Substitutions in a nanobody against a citrus SUMO-like domain

The target was a Rad60/SUMO-like domain-containing protein from Citrus: MEKSPDNIPDQHFINLVVKGQDNDPLYFEFRRDWEIKKLLITYCEKKDAQYGTFPFLINGNRFPHIRTPDQLGLKDGDEIVATFYAGGA

The starting nanobody, numbered sequentially like the target: EVQLVESGGGLVQPGGSLRLSCAASGYTISTGSNGWYRQAPGKGREFVAAISEDGGANYADSVKGRFTISRDNSKNTVYLQMNSLRAEDTAVYYCAAWDPDYGLPDYWGQGTQVTVSS

Predicted structure:
Amino acid sequence: MEKSPDNIPDQHFINLVVKGQDNDPLYFEFRRDWEIKKLLITYCEKKDAQYGTFPFLINGNRFPHIRTPDQLGLKDGDEIVATFYAGGA
Amino acid sequence: EVQLVESGGGLVQPGGSLRLSCAASGYTISTGSNGWYRQAPGKGREFVAAISEDGGANYADSVKGRFTISRDNSKNTVYLQMNSLRAEDTAVYYCAAWDPDYGLPDYWGQGTQVTVSS
Repeated sequence: MEKSPDNIPDQHFINLVVKGQDNDPLYFEFRRDWEIKKLLITYCEKKDAQYGTFPFLINGNRFPHIRTPDQLGLKDGDEIVATFYAGGA
Repeated sequence: EVQLVESGGGLVQPGGSLRLSCAASGYTISTGSNGWYRQAPGKGREFVAAISEDGGANYADSVKGRFTISRDNSKNTVYLQMNSLRAEDTAVYYCAAWDPDYGLPDYWGQGTQVTVSS
């Protein structure tokens, strides 16, 4: 497994954004070959949300969380939607 | 074959309480997520509560503080304790089960009617 130097973007990484209903998106630099579940669990931890109790969507569709960004065909800057509503008005 | 069977519904006065049960077979509830959804006449099915494999819970805003989801792994059963019931809680309540990795229901019960009326 090769890695590029830290001061140059590594081809093994992808930038992803997760947007919830709270209008406070989180941005991730994530490994293309790791299960996306790890990113989604991290999102839930940061939002004090319970992983596995609400859906995540890519382009309006659910997806297997055991897939990697490469297996899901994700591109740099792609968006994941969390259907978690974190608060009221 | 996975089966989810709800029970405990009925007619109750406003302010009353009910406990719904969802007995599972062909599926071990401790290995996944479970939840409750409801559908009122003329409306779509809406989320009520869910509990993850780790025991964390999520509730719809309209039921927070009044409803509690729980489960008893030894009985392979999921519960919904409903307190301070209101007329707007009237609905058919459905138990659901799913793989937490997807966060969406894959299995549904047939539903149990809850009617809140004076």

All structures and binding changes here were computed, and none was measured.

1. The first mutant combined A50→L + P100→V + D101→F + D106→W, and it scored far below the starting design. In CDR2, A50 had rested against target T53. In CDR3, P100 had grazed the target, while D101 and D106 had formed salt bridges with target K37 and R62. Losing both charge pairs may have hurt, but no reliable complex was modelled and no substitution could be singled out.

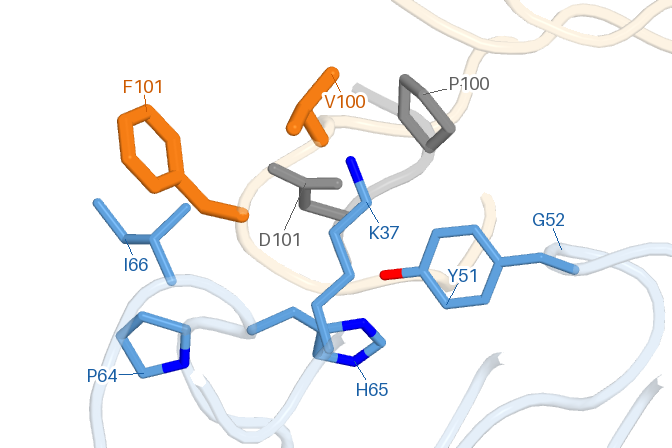
D101→F + P100→V near target K37, Y51 and H65, with old side chains gray, new ones orange and target residues blue. The close-ups each come from a single predicted structure, whose polar contacts are dashed; some don't hold up in repeat predictions, and the text doesn't count them.

2. With I51→L in CDR2 and P100→N + D101→L + L104→M in CDR3, computed binding went down sharply. I51 had only brushed target T53, whereas L104 had lain against target P55 and R62. Leucine could not replace D101's salt bridge, one possible cause among several for a mutant the model could not place.

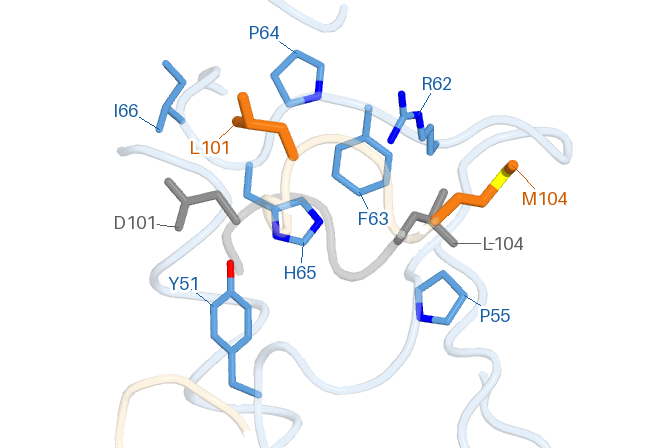
D101→L + L104→M, overlaid on the earlier pose, near target P55, R62 and H65.

3. A57→T, in CDR2, left predicted binding about the same. Alanine had grazed target Q50, and threonine grazed both Q50 and T53, apparently too lightly to matter. The starting design was kept.

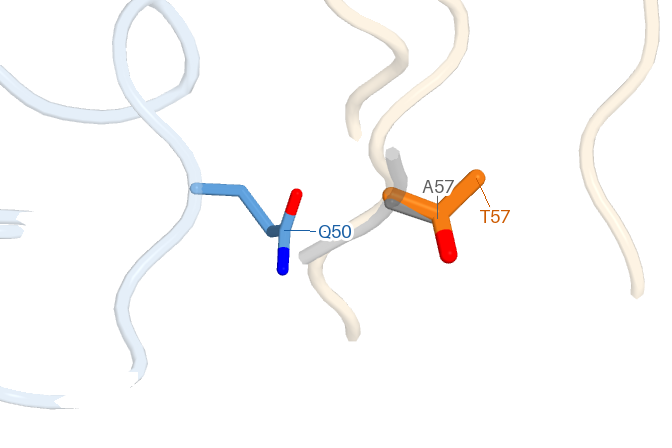
A57→T beside target Q50.

4. For A57→W, the predicted effect was negative. Alanine's light touch on target Q50 gave way to an uncertain binding pose. Since threonine had been tolerated, this edge of the interface probably had room for a small side chain but not a bulky ring system.

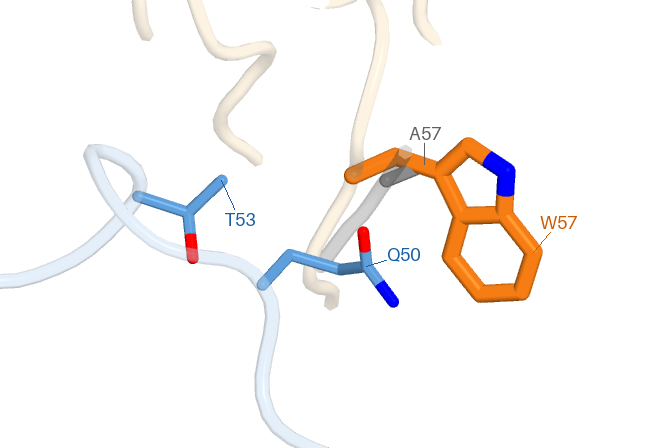
A57→W beside target Q50 and T53.

5. S33→F + D101→F + Y102→P + D106→S scored far below the best design so far. S33, in CDR1, had hydrogen-bonded to the backbone of target G52, and Y102, in CDR3, had leaned on target F63 and P64. With their side chains replaced and both salt-bridging aspartates gone, no dependable pose emerged, and the losses could not be separated.

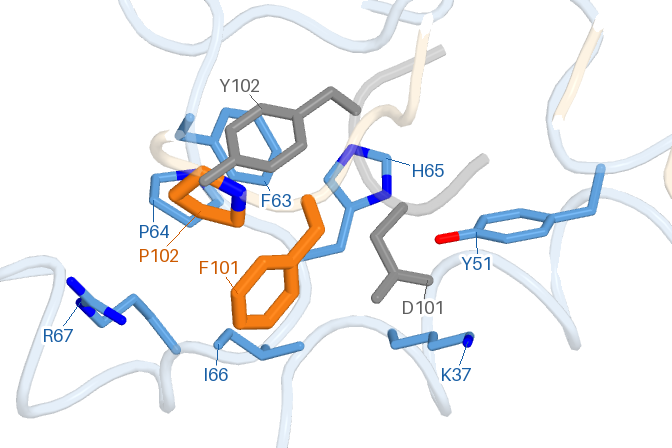
D101→F + Y102→P, overlaid on the earlier pose, near target K37, F63, P64 and H65.

6. D101→H, alone in CDR3, had a strongly negative predicted effect. The aspartate had nestled against target K37 and H65, with a salt bridge to the first and a backbone hydrogen bond to the second. Histidine is polar but offers lysine no negative charge, which may explain why the model found no convincing pose.

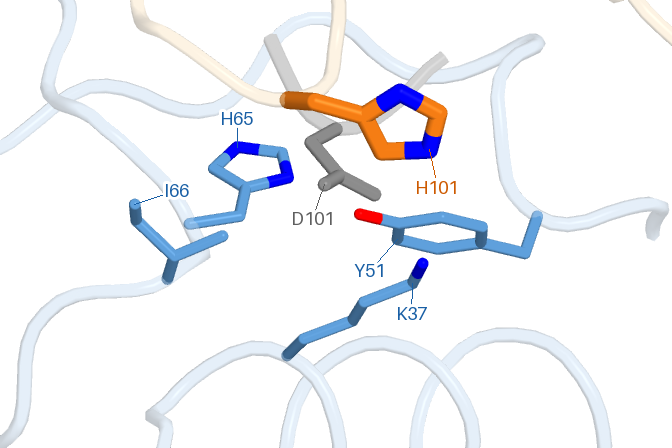
D101→H near target K37, Y51 and H65.

7. Under D101→G, computed binding also went far down. The pose was again unresolved, although glycine could hardly have crowded the target. Taken with histidine, this suggested that the position needed the aspartate's own charge and fit against target K37.

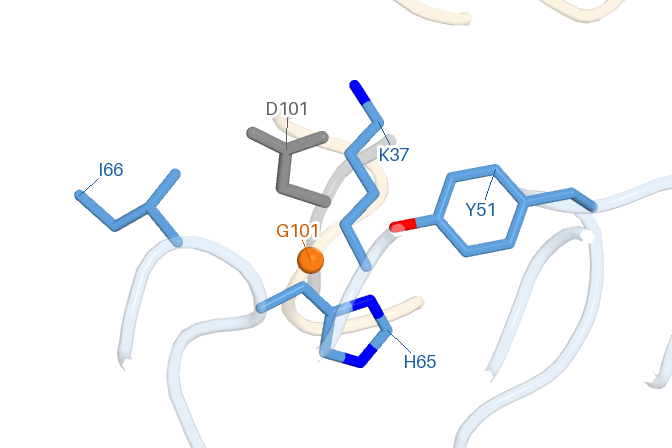
D101→G near target K37, Y51 and H65.

8. S52→N, in CDR2, scored above the starting design. Serine had only skimmed target Y51 and T53, while asparagine hydrogen-bonded to the Y51 backbone and settled against T53. Its longer amide side chain seemed to reach a partner that the short hydroxyl missed. This mutant became the best design so far.

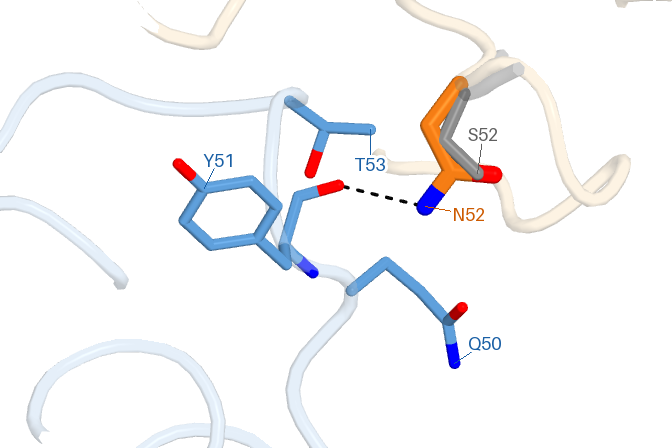
S52→N beside target Q50, Y51 and T53.

9. For I29→V + G32→L in CDR1, together with G103→I + L104→G in CDR3, the predicted effect was positive. Neither CDR1 position held a steady contact before or after. I103 gained a hydrophobic contact with target I66 that glycine had lacked, while G104 gave up leucine's contact with target R62. Nearby, the binder's Y102 traded target P64 for P55. Pairing two isoleucines plausibly helped, though no mutant isolated it. All four substitutions were carried forward.

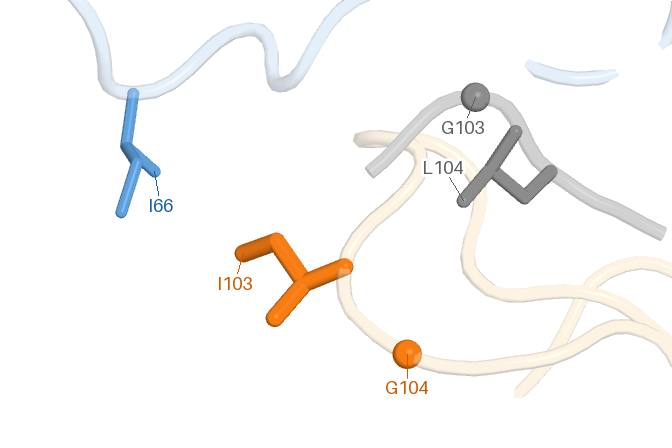
G103→I + L104→G near target I66, with the old binder overlaid on the new pose.

10. T31→S + N52→S + E53→D + I103→F sent computed binding steeply down from the new best design so far. T31 in CDR1 and E53 in CDR2 had made no lasting contact, but N52 had bonded to target Y51 and I103 had rested on target I66. Disturbing these last two was the likelier cause, though the uncertain pose left that open.

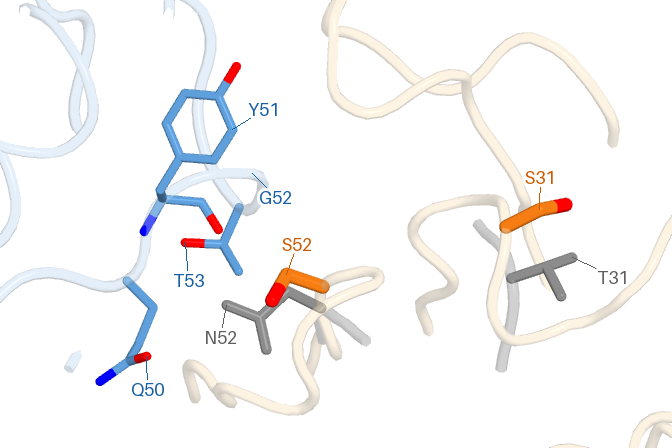
N52→S + T31→S near target Q50, Y51, G52 and T53.

11. The mutant N52→S + D54→G + N58→P + I103→F scored far below the best design so far. In CDR2, D54 had made no steady contact, whereas N58 had hydrogen-bonded to the backbone of target T53, which proline cannot do. This mutant shared N52→S + I103→F with the previous one and likewise could not be placed. Serine 52 had allowed a pose in the starting design, so phenylalanine might have fitted poorly beside target I66, but it was never tested alone.

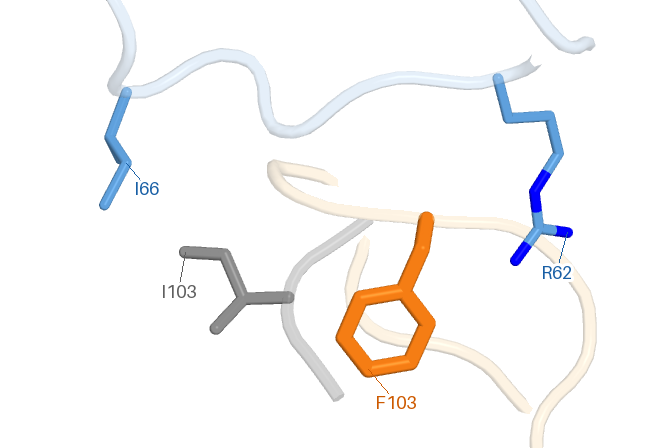
I103→F, overlaid on the earlier pose, near target R62 and I66.

12. The predicted effect of Y102→G, in CDR3, was large and negative. Tyrosine had by now been lying against target P55 and R62 and hydrogen-bonding to the backbone of target F54. Glycine merely brushed R62, F63 and H65, and the nanobody shifted. Its W98 and I103 picked up target T53 and P64, but I103 left I66 and N58 lost its bond to T53. The tyrosine thus appeared to hold the wider interface in register.

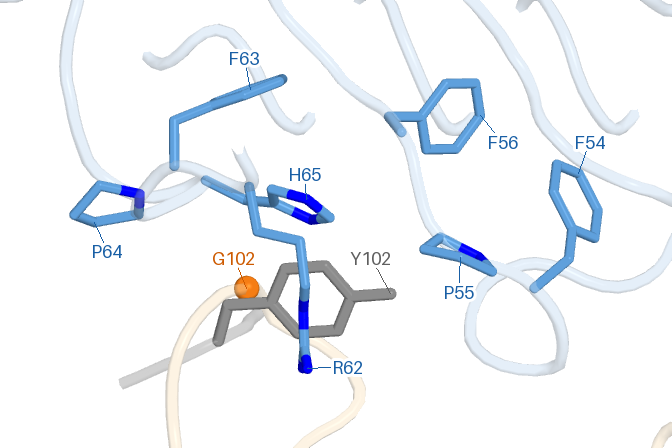
Y102→G near target F54, P55, R62, F63 and H65.

13. With S33→N, in CDR1, computed binding went down a long way. Serine had bonded to the backbone of target G52, and the mutant had no trustworthy pose. Asparagine can also donate a hydrogen bond, so its extra size was the likely problem this close to the target's main chain.

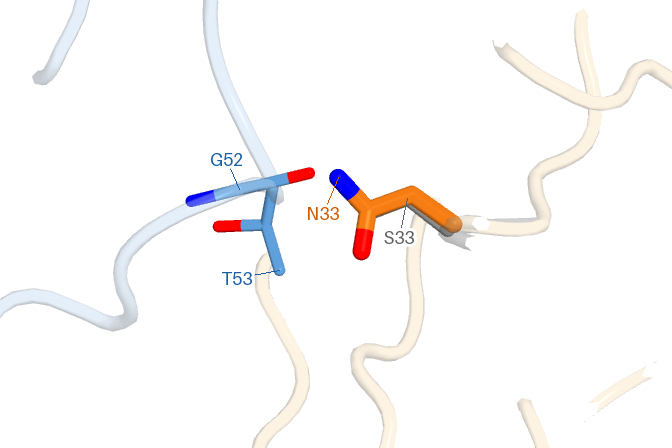
S33→N, overlaid on the earlier pose, beside target G52 and T53.

14. S33→E scored far below the best design so far. Glutamate is longer still and, when charged, cannot donate a hydrogen bond as serine's hydroxyl can. The model again settled on no pose, consistent with a tight space beside target G52.

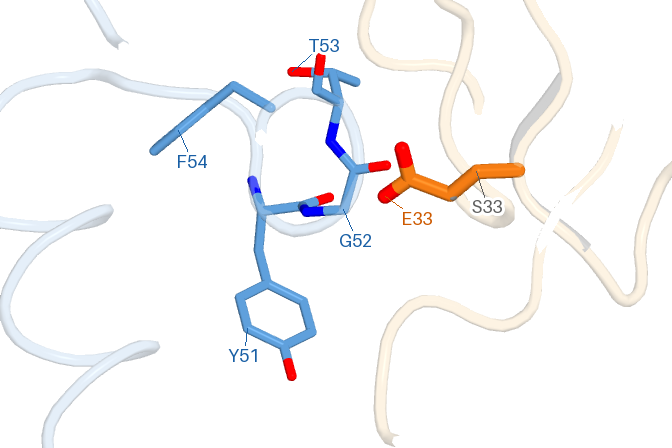
S33→E, overlaid on the earlier pose, near target Y51, G52, T53 and F54.

15. Across the three CDRs, S33→Y + N52→V + D101→Y + D106→A had a strongly negative predicted effect. It replaced the side chains bonded to target G52 and Y51 and removed the salt bridges to K37 and R62. D101 had by then also been hydrogen-bonding to Y51. No credible complex remained, in keeping with the single substitutions at 33 and 101, though each share of the loss was unknown.

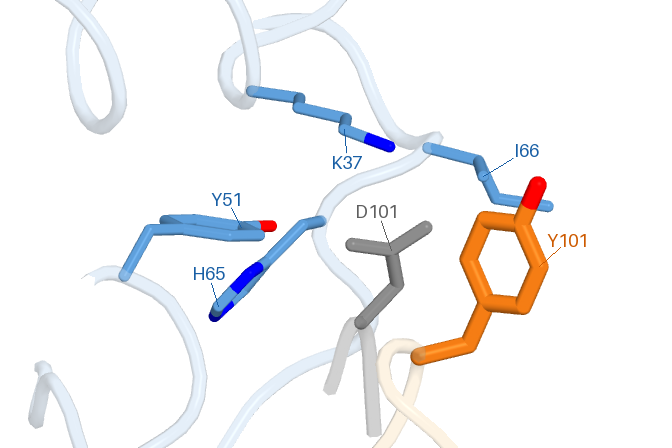
D101→Y, overlaid on the earlier pose, near target K37, Y51 and H65.

16. After N52→W, in CDR2, computed binding went far down. Asparagine's bond to the target Y51 backbone and its fit against T53 gave way to an unresolved pose. Serine had been workable and asparagine had scored higher, so tryptophan was probably too bulky for a spot suited to a compact polar group.

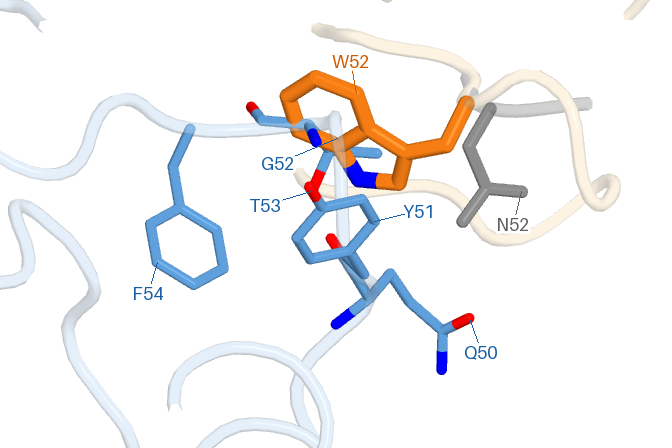
N52→W, overlaid on the earlier pose, near target Q50, Y51, G52 and T53.

The best design overall was mutant 9, carrying I29→V + G32→L + S52→N + G103→I + L104→G. It scored far above the starting design, with a moderately confident predicted interface: EVQLVESGGGLVQPGGSLRLSCAASGYTVSTLSNGWYRQAPGKGREFVAAINEDGGANYADSVKGRFTISRDNSKNTVYLQMNSLRAEDTAVYYCAAWDPDYIGPDYWGQGTQVTVSS

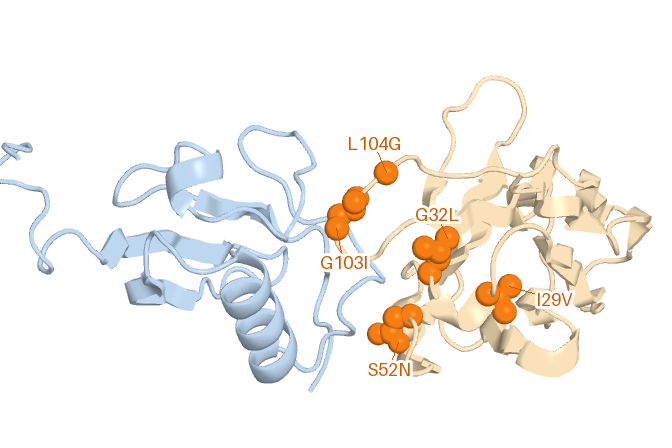
The whole final complex, with the target pale blue, the binder pale orange and side chains that differ from the start as orange spheres.

For this target, the predictions favored hydrogen bonds to the loop backbone from Y51 to F54. These came from the binder's small S33 and its W98 at G52, the amides of N52 and N58 at Y51 and T53, and Y102 at F54. They also favored an aspartate at 101, facing target K37 and H65, and tyrosine's ring at 102, against P55 and R62. Single substitutions supported positions 33, 52, 101 and 102. The case for an aliphatic residue at 103 against target I66, and an acid at 106 against R62, rested only on modelled contacts and combined mutants. The changes to avoid, by these predictions, were enlarging 33, putting tryptophan at 52 or 57, removing the charge at 101 and stripping the side chain from 102.